Changing a minibinder against a ribbon-helix-helix protein

The target was a ribbon-helix-helix domain-containing protein from Pseudomonadota, and the binder was an 86-residue helical miniprotein.

Target sequence: MTDISSIYHPPVKRSVEIAGHKTSISLEPLFWDWLRKVAEEEGIPINALVARIDVERIGADNPPGLAGAIRQWLAARALGRHGG

Starting binder: SSEARKRQLLEQLVNMAYALGVIEEVDLEGVGEMTREEAHELLREMGRMVERRYPSEKQRRRIKKRLREMREALDEAFDEVAADAQ

Structure prediction before any mutation:
């Protein structure tokens, strides 16, 4: 059970490596937990899911940063607007 | 260790292949056994997928750059493992 104070938290920065390059992702713990949960549901490593979102992101006309893309991807999936 | 670095890069290669739709599942068990030749073949398949499935010139260019950088990092890691074995 999540109380209201646990959903509001500053971003937490974590380093990930994608295609041989280190990058930093700053996400609030709620979004880190959500991303981890989706990766578990899809049966893939979290870094595979991040790589997928990154590839989709760079095709947008005005791509957000990776952290923003992750938030948008998670929200779109939850709202049923995820096209693939 | 050079073996650990090679394994990390091979895991990233498999994750990227998944991201590009070349493979539908990610199984990292045994990934450290992938040979240089197998890694290069997977990279070539990924390059063909990029050309076939991604209509945006900008997206294709950015992905191809990542693939080249991945190949360079993998070749360096394979070379280091070979050097350590001498």
């Amino acid at each position: 059970m999540t109380d209201i104070s646990s959903i509001y938290h500053p971003p937490v920065k974590r380093s990930v490596e994608i295609a041989g390059h280190k990058t930093s992702i700053s996400l609030e713990p709620l979004f880190w937990d959500w991303l981890r949960k989706v990766a578990e549901e899809e049966g893939i490593p979290i870094n595979a899911l991040v790589a997928r979102i990154d590839v989709e992101r760079i095709g947008a006309d005005n791509p957000p940063g990776l952290a923003g893309a992750i938030r948008q991807w998670l929200a779109a999936r939850a709202l049923g607007r995820h096209g693939g | 260790s050079s073996e650990a670095r090679k394994r990390q890069l091979l895991e990233q290669l498999v994750n990227m292949a998944y991201a590009l739709g070349v493979i539908e599942e990610v199984d990292l068990e045994g990934v450290g056994e992938m040979t240089r030749e197998e890694a290069h073949e997977l990279l070539r398949e990924m390059g063909r997928m990029v050309e076939r499935r991604y209509p945006s010139e900008k997206q294709r260019r950015r992905i191809k750059k990542r693939l080249r950088e991945m190949r360079e990092a993998l070749d360096e890691a394979f070379d280091e493992v070979a050097a350590d074995a001498q």

The site on the target took in a strand and turn from E17 to H21, a loop around I44 and P45, a helix from N47 to G59, and the loop after it. Binder helix 1 and the following loop lay across the strand and the early part of the target helix, while helix 3 reached its far end and H21.

All structures and changes in binding described here were predicted by computation, not measured. Each step changed the working design, meaning the best binder so far, and was compared with it.

Step 1. R5K and E69D weakened the modelled interaction. Binder R5 had formed a salt bridge with target E17, whereas lysine, despite keeping the charge, found no steady partner. D69 still touched and hydrogen-bonded to target H21, as glutamate had. That made the lost salt bridge the likelier cause, and the starting binder remained the working design.

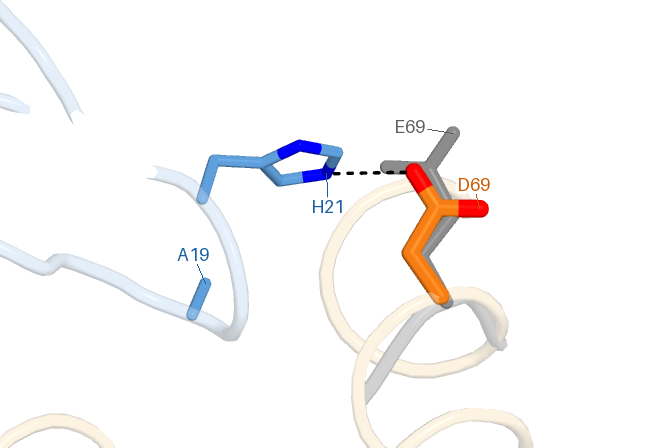
E69D near target A19 and H21, with the old side chain in gray, the new one in orange and target residues in blue. These views use one predicted model apiece and draw its polar contacts as dashes; a bond that most other predictions lack is treated as absent in the text.

Step 2. With Q59N and R66E, the modelled interface deteriorated sharply, and no reliable complex was predicted. Binder Q59 had hydrogen-bonded to the backbone of target V55 and rested on I58 and G59. Binder R66 had lain against target A19 and I58 and formed a salt bridge with D54. Glutamate there could repel D54, though the shorter amide at 59 may also have mattered. Both changes were dropped.

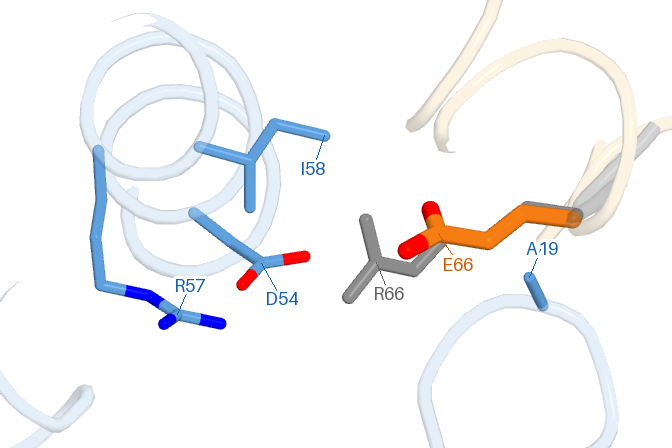
R66E laid onto the earlier design's pose, with target A19, D54, R57 and I58.

Step 3. M16L and R66N made the modelled interaction much weaker, leaving the binder's placement uncertain. Binder M16 had made no steady target contact, so suspicion fell on position 66. Asparagine has neither the charge to pair with target D54 nor arginine's long stem to cover I58. The pair was discarded.

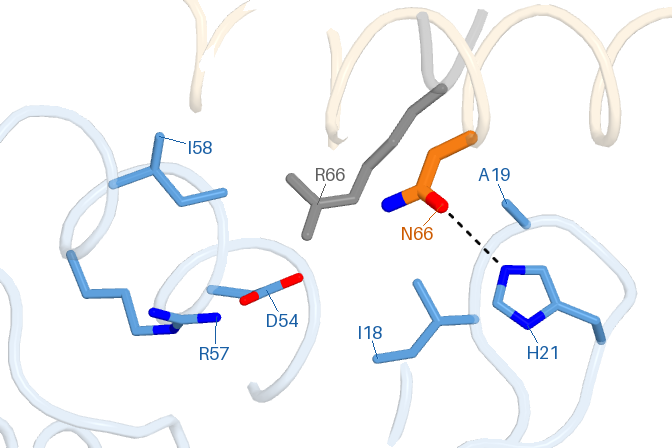
R66N with target I18, A19, H21, D54, R57 and I58.

Step 4. After R5Y and I63R, the modelled interface deteriorated badly, with no dependable binding arrangement. Tyrosine could not replace binder R5's salt bridge to target E17. Arginine at 63 put a charge where isoleucine had made a hydrophobic contact with target I58. Either could have been costly, and neither was kept.

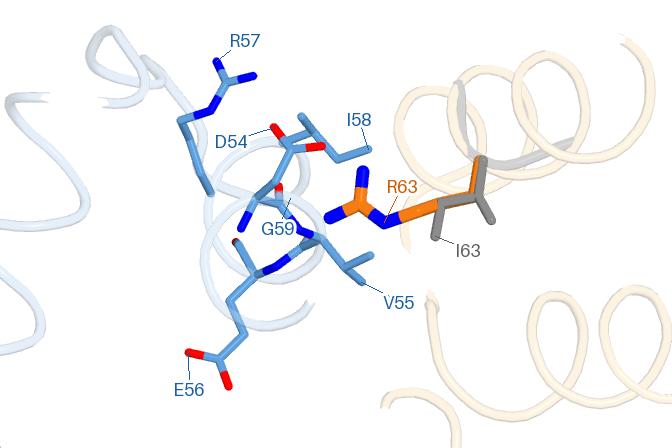
R" "63 from the I63R change laid onto the earlier design's pose, with target D54 through G59.

Step 5. L9R and Q59F greatly weakened the modelled interaction. Binder L9 had only grazed target G20. The new R9 formed a salt bridge with target E17, but R5 lost its own, so the pairing had merely moved. F59 lay against target V55, I58 and G59 but could not make glutamine's hydrogen bond to the backbone. A polar anchor may have suited that helix end better than a ring. The working design stayed as it was.

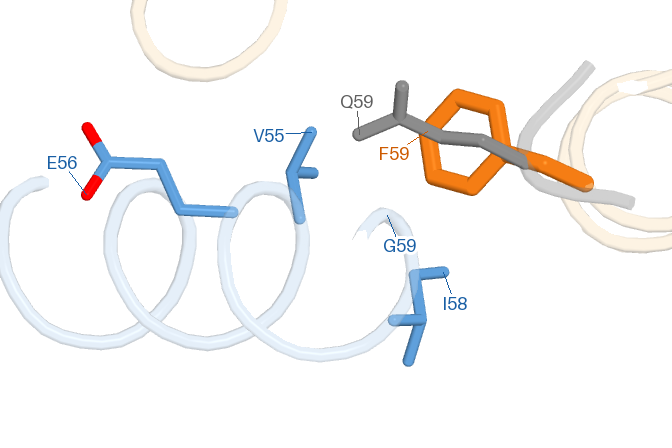
Q59F with target V55, E56, I58 and G59.

Step 6. R5Q with Q59N also gave a far weaker modelled interaction. Neutral Q5 made no steady contact in place of the salt bridge to target E17. The shorter N59 hydrogen-bonded to the backbone of target I58 instead of V55, and binder R62 came away from I58. Keeping an amide at 59 had not preserved the local geometry, and the variant was set aside.

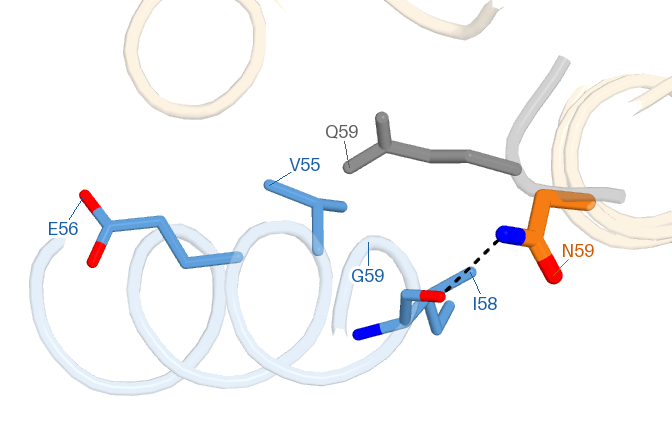
Q59N with target V55, E56, I58 and G59.

Step 7. Q12K and A19W caused a large deterioration of the modelled interface, and the binder could not be placed with confidence. Binder Q12 had hydrogen-bonded to target E17 and the backbone of A19 and G20, using an amide that can both donate and accept, while lysine only donates. Binder A19 had sat against target A51 and R52, where tryptophan probably lacked room. Neither change went forward.

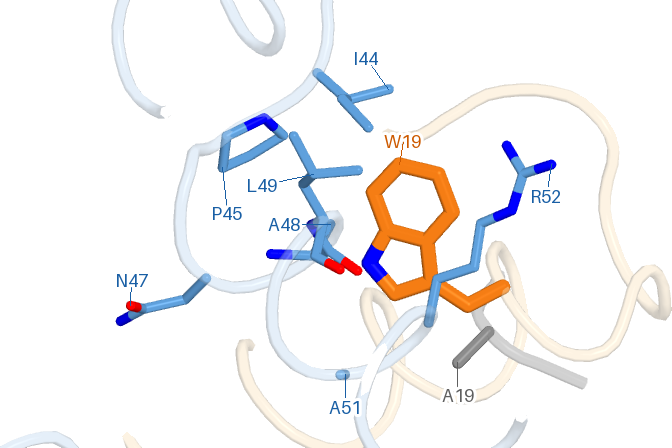
A19W laid onto the earlier design's pose, with target residues including A48, A51 and R52.

Step 8. With L9T and I63W, the modelled interaction became much weaker and no trustworthy complex emerged. Binder L9 had offered the target little, though threonine is less favorable in a helix. Tryptophan at 63 kept the hydrophobic character of the contact with target I58, but may have been too bulky for it. Both were rejected.

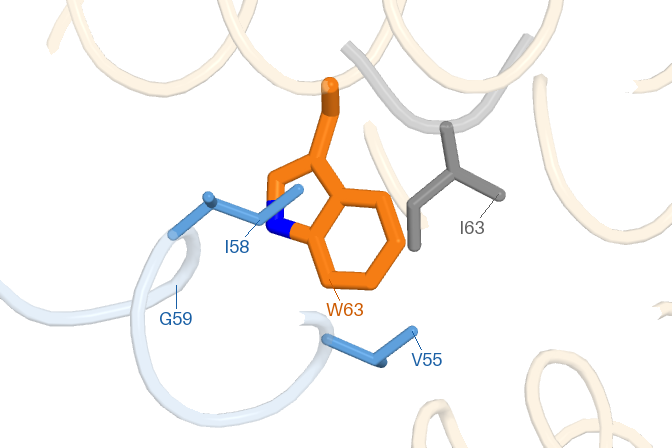
I63W with target V55, I58 and G59.

Step 9. A19Y and R62V made the modelled interface deteriorate severely, again without a reliable placement. As in step 7, a large ring replaced the binder alanine facing target A51 and R52, suggesting crowding. Valine at 62 may also have been too short to reach target I58 as arginine had. The working design was unchanged.

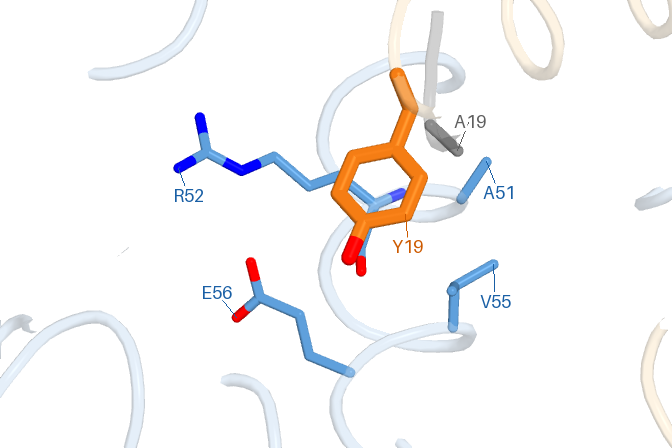
A19Y laid onto the earlier design's pose, with target A51, R52, V55 and E56.

Step 10. R5K, K65E and E69A weakened the modelled interaction. K5 again failed to hold target E17, and A69 gave up both the hydrogen bond and the close contact with target H21. Binder position 65 had no steady target contact before or after. The outcome resembled step 1, pointing to the shared R5K without isolating it. None was retained.

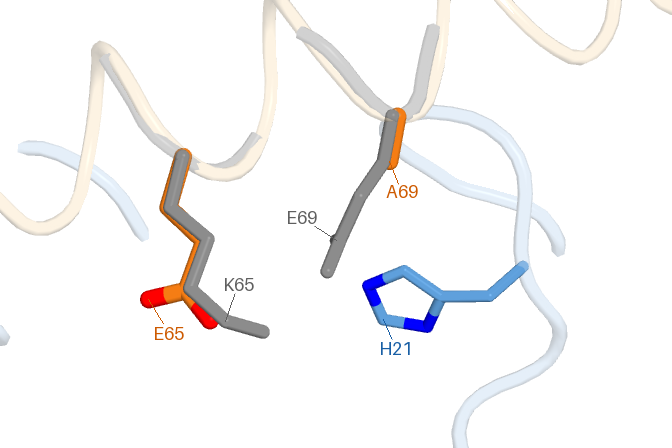
E69A and K65E, with target H21.

Step 11. Following R5E and M70L, the modelled interface deteriorated. Glutamate at binder position 5 had the same charge as target E17, and the salt bridge disappeared. L70 touched target A19 just as methionine had, although binder V26 lost contact with target I44. The charge reversal was the more obvious explanation, and both changes were dropped.

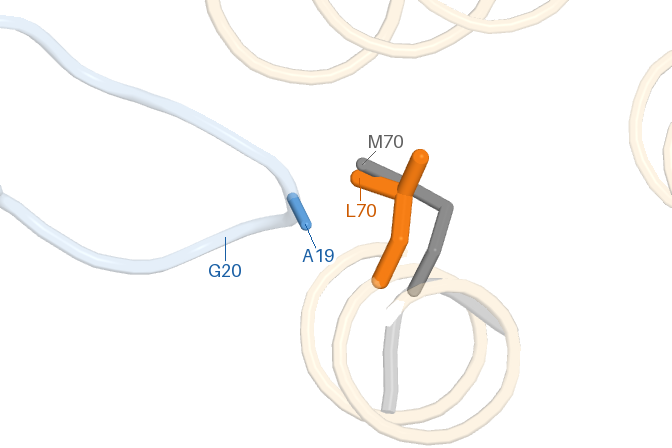
M70L with target A19 and G20.

Step 12. A19V, Q59E and R66D together left a far weaker modelled interaction and no convincing complex. Valine added a branch in the close fit against target A51 and R52. Glutamate at 59 could not normally donate a hydrogen bond to the target backbone, and aspartate at 66 would meet the like charge of target D54. The three effects could not be separated, and the variant was discarded.

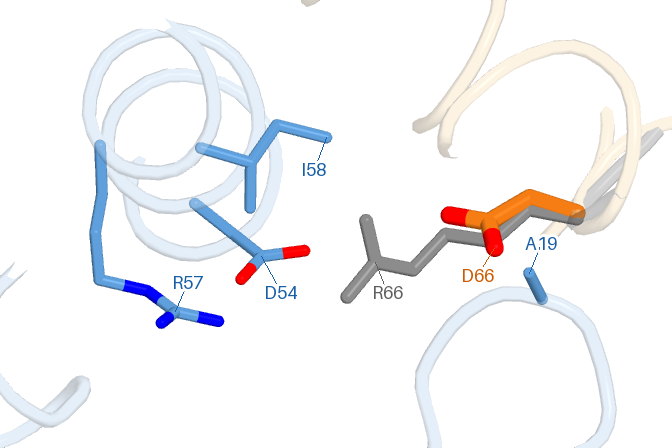
R66D laid onto the earlier design's pose, with target A19, D54, R57 and I58.

Step 13. With Q12Y and Y18F, the modelled interface deteriorated greatly. The binder shifted, and Y12 traded glutamine's hydrogen bonds along the target strand for contacts with I18, A19 and A51 and a hydrogen bond to D54. Binder Y18 had covered target I44, A48 and R52, but F18 only brushed R52. Binder A19 also lost its contacts, so the ring at 12 may have levered helix 1 out of place. Neither change survived.

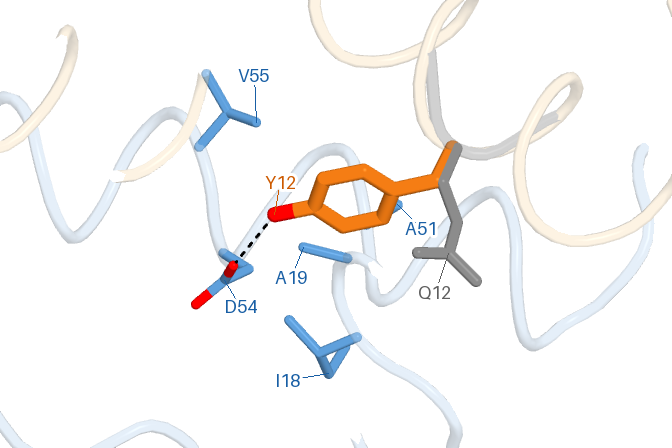
Q12Y with the old binder laid onto the new pose, showing target I18, A19, A51, D54 and V55.

Step 14. L9V and Y18W made the modelled interaction much weaker. V9 lost leucine's slight touch on target G20, while W18 covered the same target residues as tyrosine. Farther away, binder Q59 and Y54 lost their hold on target V55, though R62 gained contacts with A60 and P63. The local contacts did not explain so large a loss. The starting binder stayed in place.

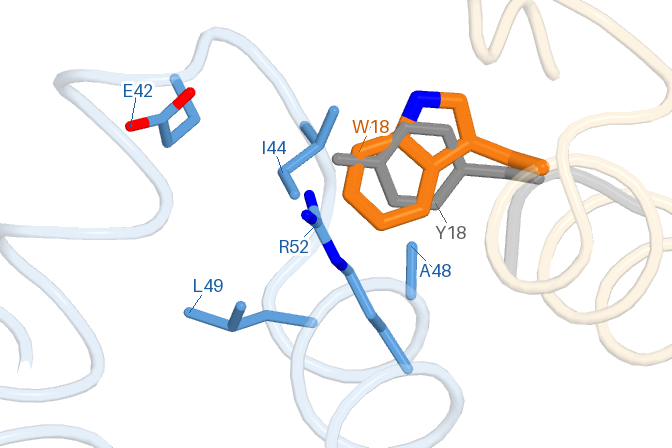
Y18W with target E42, I44, A48, L49 and R52.

Step 15. E29S and H40Y improved the modelled interface. Neither binder position, 29 in a loop or 40 in helix 2, had a steady target contact before or after, and binder R66 even lost its contact with target A19. The contacts did not explain the gain, which may have come through the binder's own fold. This variant became the working design.

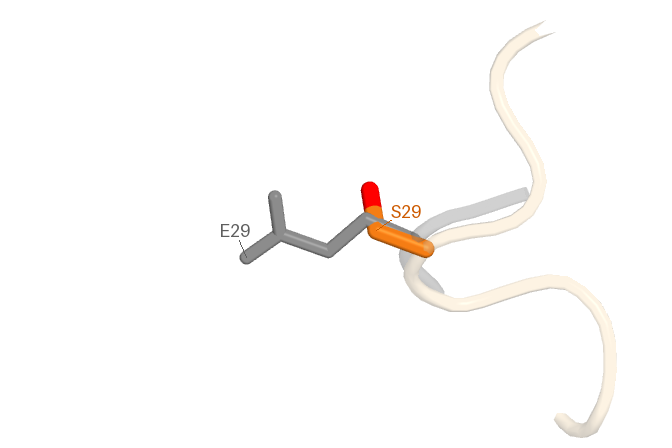
E29S, with no target residue close enough to be drawn.

Step 16. Q12D, L20Q and I63Y produced a large deterioration of the modelled interface, with the binder's position left unresolved. Aspartate at 12 would bring a negative charge toward target E17 and remove a hydrogen-bond donor. Glutamine at 20 made a hydrophobic contact with target V55 polar, and tyrosine at 63 put a large ring where isoleucine had met V55 and I58. The step 15 design was retained.

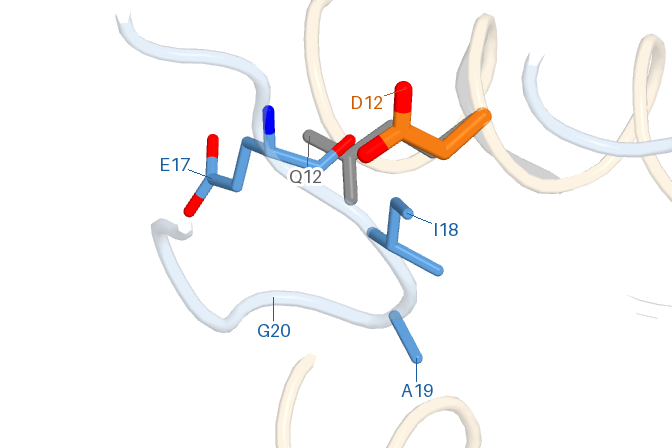
Q12D laid onto the earlier design's pose, with target E17, I18, A19 and G20.

Step 17. M16L and E69D strengthened the modelled interaction. L16 only skimmed target A19 and V55, where methionine had rested on A19. D69 added a hydrogen bond to target H21, which E69 had merely touched in this working design. Binder Q59 gained contact with target I58 and R66 with A19, while I63 lost I58. Both changes were carried forward. Their success here suggested that R5K and R66N had been the liabilities in steps 1 and 3, although the background differed.

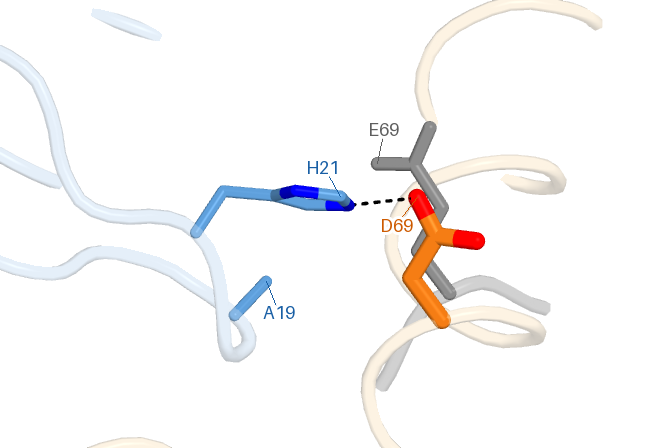
E69D with target A19 and H21.

Step 18. With Q8D, L16M and R52E, the modelled interface improved. The binder shifted, and the restored M16 settled against target A51 and V55. Binder E11 reached target P45, while Q12 exchanged its bonds to the E17 side chain and G20 backbone for one to the E17 backbone and a contact with A51. D8 sat near the like charge of target E17, and binder position 52 had no steady target contact either way. Closer packing may have outweighed the repulsion, but no single change could be credited. All were kept.

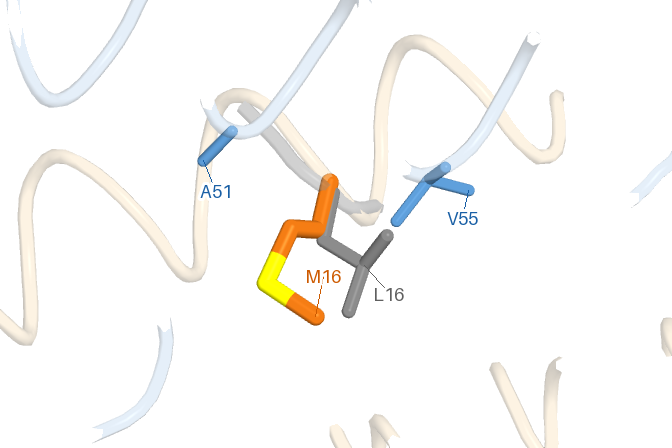
L16M with the old binder laid onto the new pose, showing target A51 and V55.

The step 18 design was the best overall, with a confidently predicted interface and a much stronger modelled interaction than the start. It carried Q8D, E29S, H40Y, R52E and E69D.

Final binder: SSEARKRDLLEQLVNMAYALGVIEEVDLSGVGEMTREEAYELLREMGRMVEERYPSEKQRRRIKKRLRDMREALDEAFDEVAADAQ

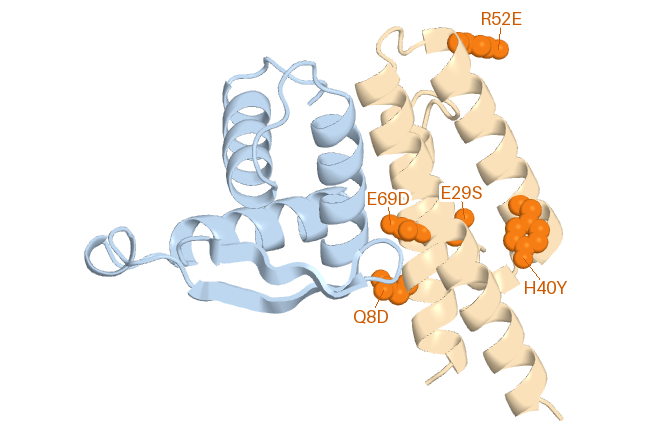
The whole final complex, with the target in pale blue, the binder in pale orange and side chains that differ from the start as orange spheres.

Because changes always came in groups, the preferences at single positions remained inferences. On binder helix 1, the predictions favored arginine at 5 to pair with target E17, and glutamine at 12 to hydrogen-bond to the strand's backbone. Against the target helix around A48, A51, R52 and V55, they favored N15, tyrosine at 18, a small alanine at 19, and hydrophobic side chains at 16 and 20.

On binder helix 3, they favored glutamine at 59 to bond to the end of the target helix, R62 and a compact hydrophobic I63 against target I58, and arginine at 66 to cover I58 and pair with D54. An acidic residue at 69 suited target H21, and M70 covered target A19.

The predictions argued against giving up R5 or R66, enlarging binder A19, putting rings or charge at 63, and replacing Q12, Y18 or Q59, even with close relatives. Every variant that replaced binder L9 also fared badly, despite its slight contact. The gains came with those positions intact and with changes at the edge of the interface or away from it.